The target was a CATRA-Associated Small Protein domain-containing protein from Streptomyces, possibly just one domain of it. Its binding site lay mainly along a helix and the loop that follows it.

Target sequence: MAAEVLGDIPAWRLKQENWNAVGHGLEAMRRALAAGDAAGLRRAVADVEMAGPYRIVGLEDADLLPLPKECRERINELVHVLNSADPTDRAGGWTTPSGDSASSGAAG

The starting design, a 90-residue minibinder: SNFYEEKIKKLKESEEYVELKADNFVFKLLREGDFVAVSIEELDPDSGEPIPGLETYAVLDINGEILYAENARGDRIAKRYAKEIIKAVQ

Structure prediction before any mutation:
């Protein structure tokens, strides 16, 4: 799921080349969401995960880089897009001025 | 290569593995003692064919804990299906 992976990335520590691949995958996710391309979105999420950190119990990685600012900005935009697509945006105590669009059951 | 990568190599070379299908994933499992080497492929839901370039690997213990994963995809998928994986090799 895209939202779960987007939540995990900020804690990742990666080589620069892997961060470059993550950045490309995040852009592919943005394009897939804008196009309504579910298959493209699944592929982009998988490509990001493939660039993600390996795991080995009892061994800590060193000399890796934290989340680049560019990737954080892309993640924030994607999270906003996913949250704004929430079809149940009737928040108690708040009224949206542009609530004319009917959005039923859609995630994304 | 490390201890877990050798388990994965044995799985890749083995003619005797357990195959598990769950949702759109196909797992190949090779148990050696307290360790289970796992290969993970995803089938395209439209075509039924494996999605190219997404094969990945993990190693679990017999309790379903992830001891090694090649990347974040292997870690996530192996965690999601850990119970089914361990049940299949018991």
């Amino acid at each position: 799921m895209a939202a779960e992976v987007l939540g995990d990335i900020p804690a990742w520590r990666l080589k620069q080349e892997n961060w470059n691949a993550v950045g490309h995958g995040l852009e592919a996710m943005r394009r897939a969401l804008a196009a309504g391309d579910a298959a493209g979105l699944r592929r982009a999420v998988a490509d990001v995960e493939m660039a993600g950190p390996y795991r080995i119990v009892g061994l800590e990685d060193a000399d890796l880089l934290p989340l680049p600012k560019e990737c954080r900005e892309r993640i924030n935009e994607l999270v906003h897009v996913l949250n704004s697509a929430d079809p149940t945006d009737r928040a108690g105590g708040w009224t949206t001025p542009s609530g004319d669009s009917a959005s039923s059951g859609a995630a994304g | 290569s490390n201890f877990y990568e050798e388990k994965i190599k044995k799985l890749k070379e083995s003619e005797e593995y357990v195959e598990l299908k769950a949702d759109n994933f196909v797992f190949k499992l090779l148990r050696e003692g307290d360790f289970v080497a796992v290969s993970i492929e995803e089938l395209d839901p439209d075509s039924g064919e494996p999605i190219p370039g997404l094969e990945t690997y993990a190693v679990l213990d017999i309790n379903g804990e992830i001891l090694y994963a090649e990347n974040a995809r292997g870690d996530r998928i192996a965690k999601r299906y850990a119970k089914e994986i361990i049940k299949a090799v018991q």

Every structure and binding outcome here came from computation, and none was measured. Each mutant was built on the running best, initially the starting design, and compared with it.

For R73H, the model expected binding to fall. R73, in the binder's second helix, had packed against target E49 and M50, holding E49 through both a backbone hydrogen bond and a salt bridge. Histidine kept the packing and backbone bond and also reached target A46, but replaced the salt bridge with a hydrogen bond. A mostly neutral ring was probably a poorer partner for the glutamate.

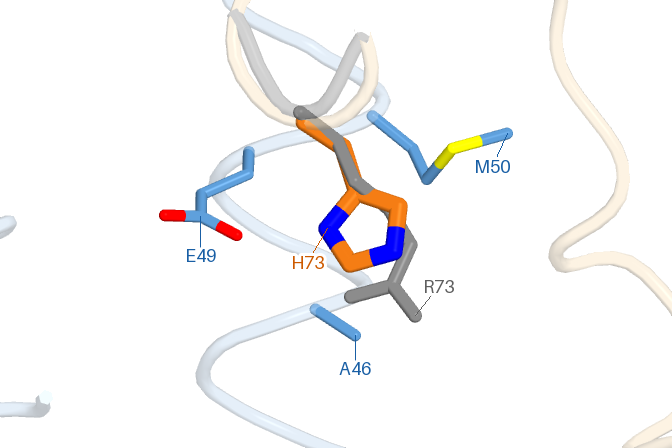
R73H near target A46, E49 and M50, with the old side chain gray, the new one orange and target residues blue. Dashes in these pictures mark polar contacts in a single prediction; the text follows the consensus of the predictions, so the two can differ.

If P52R, L54I and R73Y went ahead together, the running best was predicted to remain by far the better binder. In a binder loop, the P52 backbone had hydrogen-bonded to target R43 and L54 had rested on target R43 and A46, while helical R73 supplied its salt bridge. The mutant could not be placed reliably on the target, so there were no new contacts to interpret, and no single substitution could be blamed.

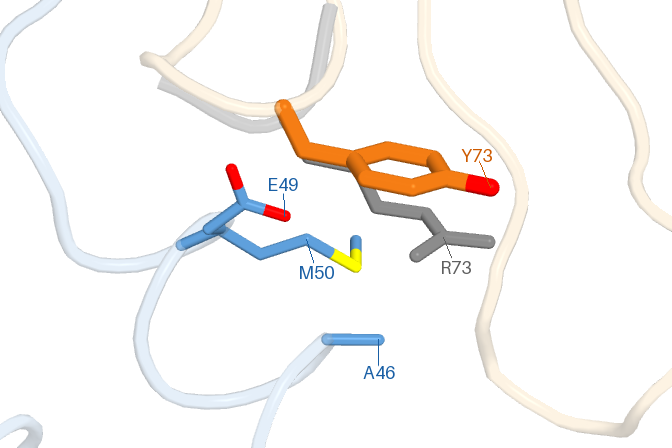
R73Y with target A46, E49 and M50.

Once L67M was in the sequence, predicted affinity was about the same. Position 67, on the binder's fifth strand, bonded backbone to backbone with target V57, which requires no particular side chain. Methionine added packing against V57, while binder R76 lost its packing and salt bridge with target E4. Leucine stayed.

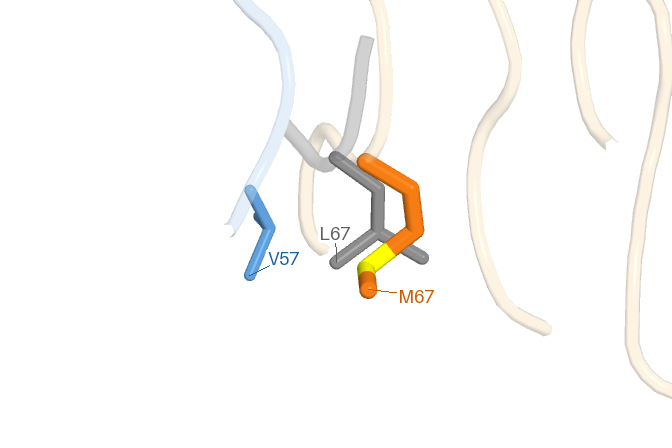
L67M beside target V57.

For L54W, binding was expected to weaken. Tryptophan kept the leucine's contacts with target R43 and A46 and extended to R42. However, binder P52 lost its bond to target R43, binder T56 came off target M50, and binder R76 stopped packing against target E4. The bulky ring may have cost its neighbors their fit.

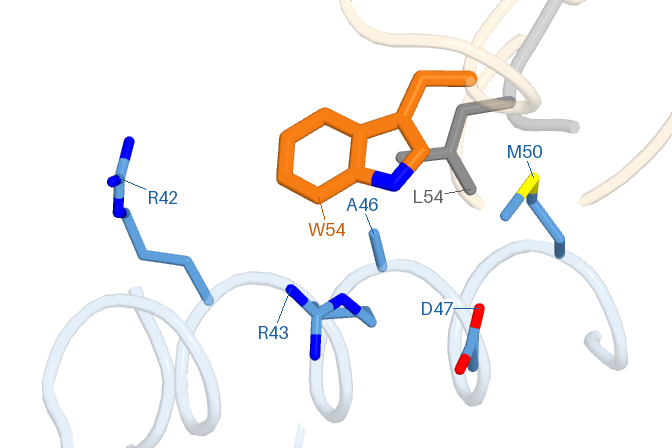
L54W with target R42, R43, A46, D47 and M50.

With A69S in place, the running best was outperformed in predicted binding, and the substitution was carried forward. Like alanine, serine on the fifth strand bonded backbone to backbone with target R55. Elsewhere, binder L67 gained packing against target V57 and binder R76 lost packing against target E4. Serine generally suits a strand somewhat better than alanine, but the contacts did not clearly explain the gain.

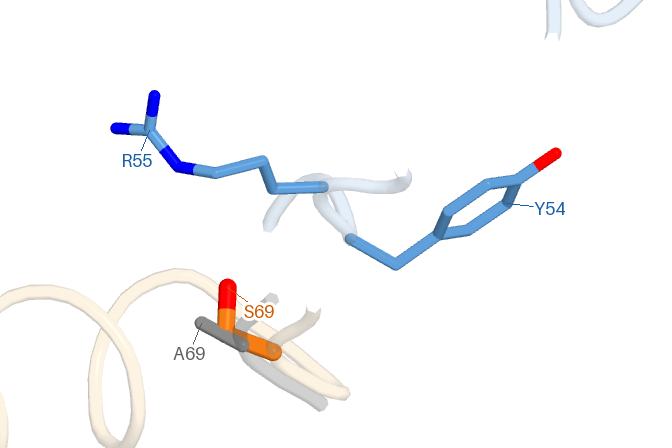
A69S beside target Y54 and R55.

Once T56H, L67V and D75E were in, computed affinity was essentially unchanged, and none was kept. Histidine on the fourth strand lay against target M50 as threonine had, and valine preserved the backbone bond and packing with target V57. In the second helix, glutamate retained the aspartate's salt bridge to target R55 and added packing there. Each new residue seemed to do its predecessor's job.

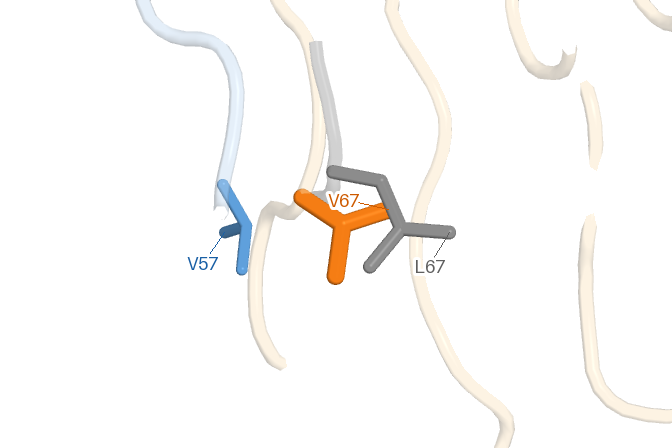
L67V next to target V57.

For V26L, E41N and L67K together, the model expected binding to rise, and all three joined the running best. Positions 26 and 41, on the binder's second and third strands, had no consistent contact with the target before or after. Lysine, whose side chain has a long hydrocarbon stem, kept the leucine's packing and backbone bond with target V57. The contacts left this gain unexplained, and no one substitution could be credited.

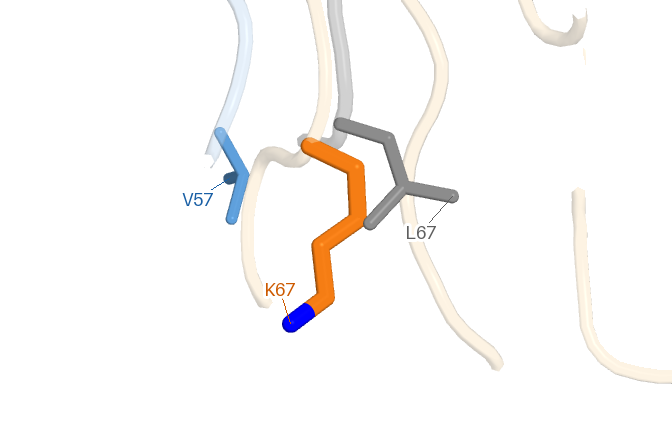
L67K next to target V57.

If S69N went ahead, the running best was expected to bind far better than the mutant. Asparagine kept the backbone bond to target R55, added another hydrogen bond to its backbone and packed against it. Yet R55 lost both its packing with binder I66 and its salt bridge with binder D75. Since alanine and serine had allowed both, the larger side chain probably crowded the arginine away from its partners.

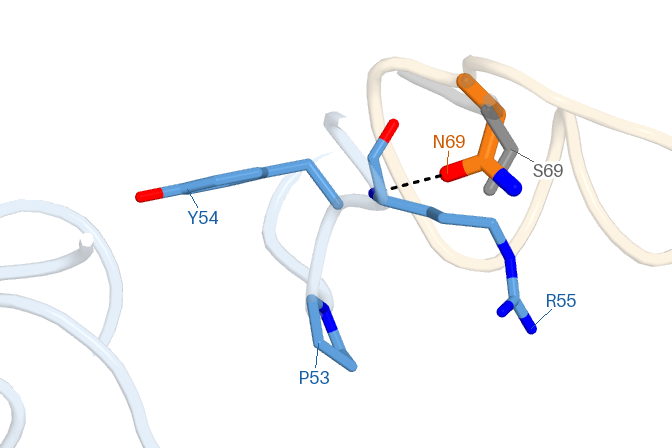
S69N with target P53, Y54 and R55.

Once Y68A was in the sequence, predicted affinity was higher, and this mutant became the running best. Alanine on the fifth strand still touched target I56, as tyrosine had. Binder N2 gained a hydrogen bond to target Y54, binder Y4 packed against that same ring, and binder N71 bonded to the backbone of target M50. In exchange, binder I66 left target R55, and binder A72 lost its packing with target G52 and backbone bond with target P53. Removing the large ring apparently let the target loop settle nearer the binder's N-terminus.

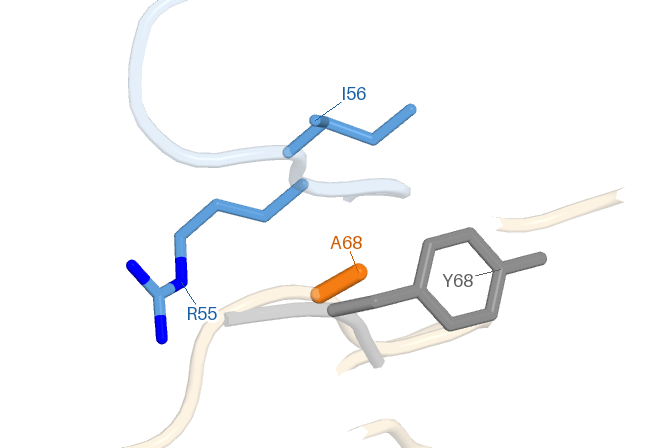
Y68A beside target R55 and I56.

For R76H, the model expected binding to fall steeply. By this stage R76, in the second helix, lay against target M1 and formed a salt bridge with target E49. Histidine did neither and only grazed target E4. Binder N2 and Y4 also let go of target Y54, although binder E5 gained a hydrogen bond to it. Histidine likely lacked the reach and charge to engage E49.

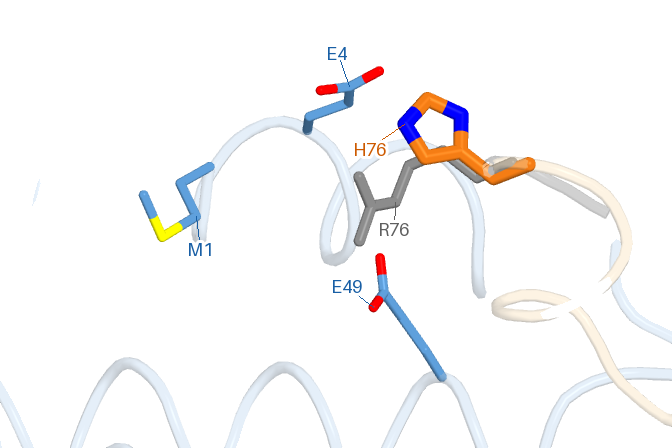
R76H with target M1, E4 and E49.

If K67R went ahead, the mutant was predicted to roughly match the running best, so lysine stayed. Both residues made the same backbone bond to target V57, consistent with a strand position that worked mainly through its main chain.

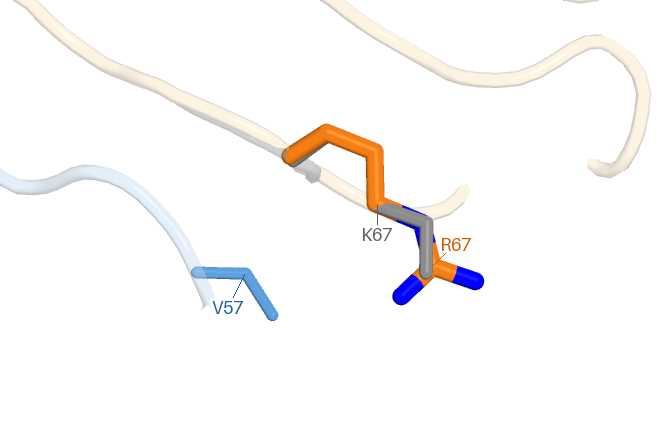
K67R beside target V57.

Once I66D was in, modelled affinity was far lower. The isoleucine, in the loop before the fifth strand, had only brushed target V57. Aspartate made a salt bridge and a backbone hydrogen bond with target R55, but binder N2 and Y4 lost target Y54. The new attraction may have pulled the target loop out of a better arrangement.

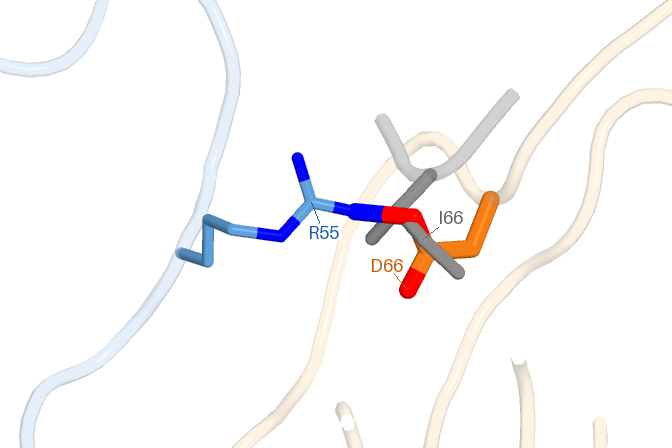
I66D beside target R55.

For I66F, the model expected a large drop in binding. Phenylalanine traded the light touch on target V57 for packing against target R55, which binder D75 now packed against too. Target Y54 lost binder Y4 and instead met binder E5 through packing and a hydrogen bond. Both replacements at 66 had thus engaged R55 and separated the two tyrosines, suggesting that isoleucine helped by leaving the target loop undisturbed.

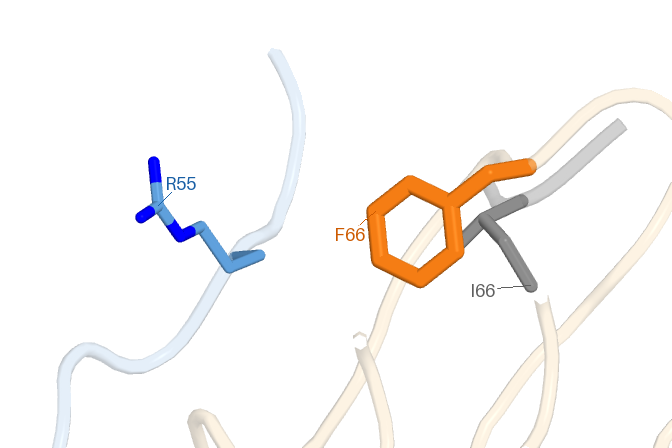
I66F beside target R55.

If D75S went ahead, the running best was predicted to stay the better binder. Short, neutral serine gave up the helix's salt bridge to target R55 and found no lasting contact. Binder N2 lost target Y54, and binder Y4 lost target Y54 and I56, while binder E5 picked up I56. As glutamate had preserved the bridge earlier, a negative charge here probably helped position the target loop.

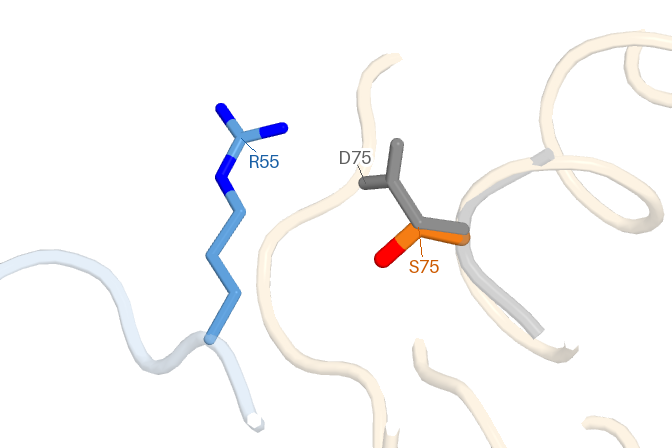
D75S with target R55.

Once Y4F was in the sequence, predicted affinity held about level, and tyrosine was retained. Either ring, projecting from the binder's first helix, packed against target Y54 and I56, so the hydroxyl appeared dispensable.

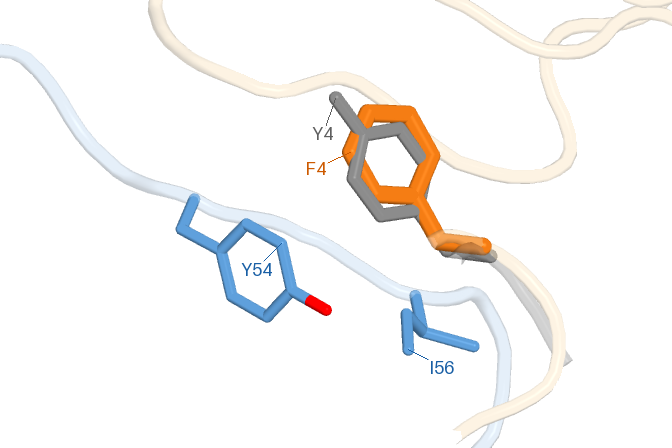
Y4F with target Y54 and I56.

For L54D, binding was expected to fall sharply. The loop leucine by now covered target R43, A46 and M50. Aspartate exchanged all that for a salt bridge with R43, and binder N71 lost its bond to the backbone of target M50. An ion pair competing with water was probably poor compensation for the nonpolar packing.

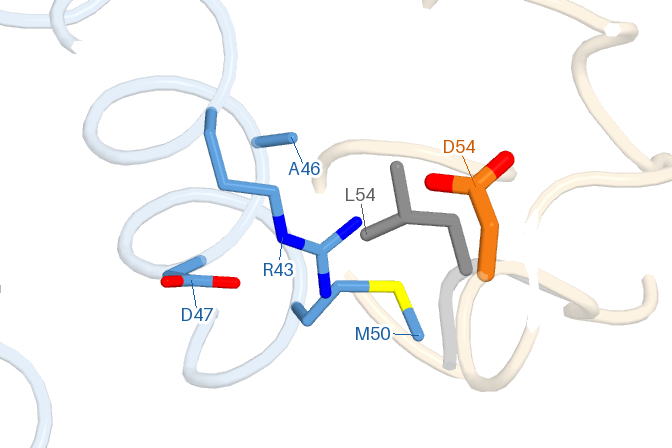
L54D with target R43, A46, D47 and M50.

If R73F went ahead, the running best was predicted to be much the stronger binder. Phenylalanine preserved the backbone bond to target E49 and the packing against E49 and M50, but could not form the salt bridge. Binder N2 and Y4 lost target Y54, while binder E5 engaged target Y54 and I56. As with histidine, the missing positive charge was the likeliest cause.

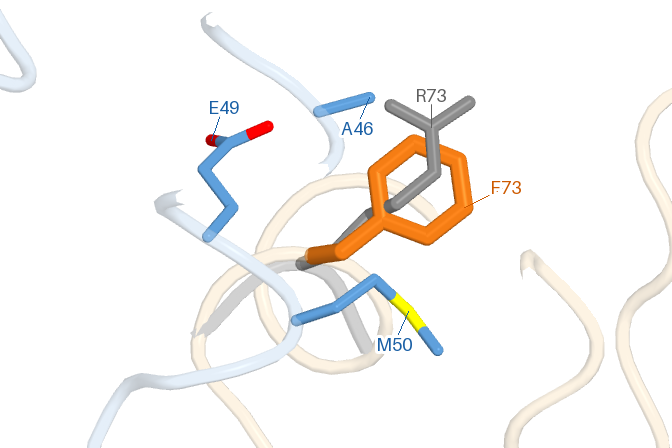
R73F with target A46, E49 and M50.

The best design overall was the Y68A mutant, which also carried V26L, E41N, L67K and A69S. It was predicted to bind far better than the starting design, and its interface was modelled with confidence.

Final sequence: SNFYEEKIKKLKESEEYVELKADNFLFKLLREGDFVAVSINELDPDSGEPIPGLETYAVLDINGEIKASENARGDRIAKRYAKEIIKAVQ

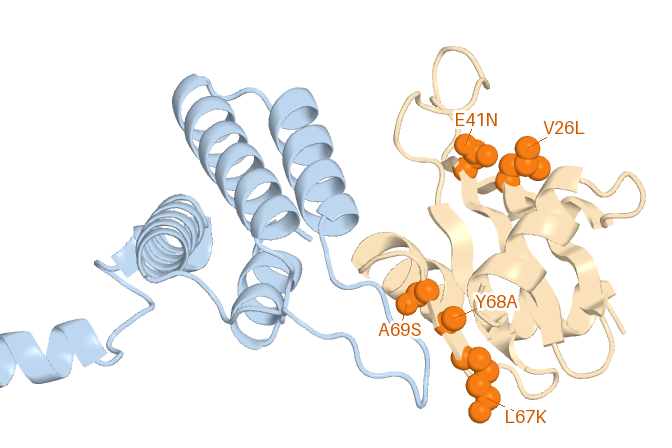
The final complex, with the target pale blue, the binder pale orange and side chains that differ from the start as orange spheres.

The predictions favored a binder that paired a strand with the target loop, through backbone bonds from positions 67 and 69 to target V57 and R55. Position 67 tolerated varied side chains, whereas small ones did best beside it, with alanine preferred over tyrosine at 68 and serine over alanine or asparagine at 69. They also favored complementary charges on the second helix: arginines at 73 and 76 for target E49, and an acidic residue at 75 for target R55.

Around these, the favored design had a leucine at 54 against target R43, A46 and M50, and an aromatic ring at 4 against target Y54 and I56. Binder P52, T56, N71 and A72 added contacts but were never changed on their own. The changes to avoid, by these predictions, were removing the second helix's salt bridges, making 54 bulky or acidic, and adding contacts to target R55 from 66 or 69 at the expense of existing ones.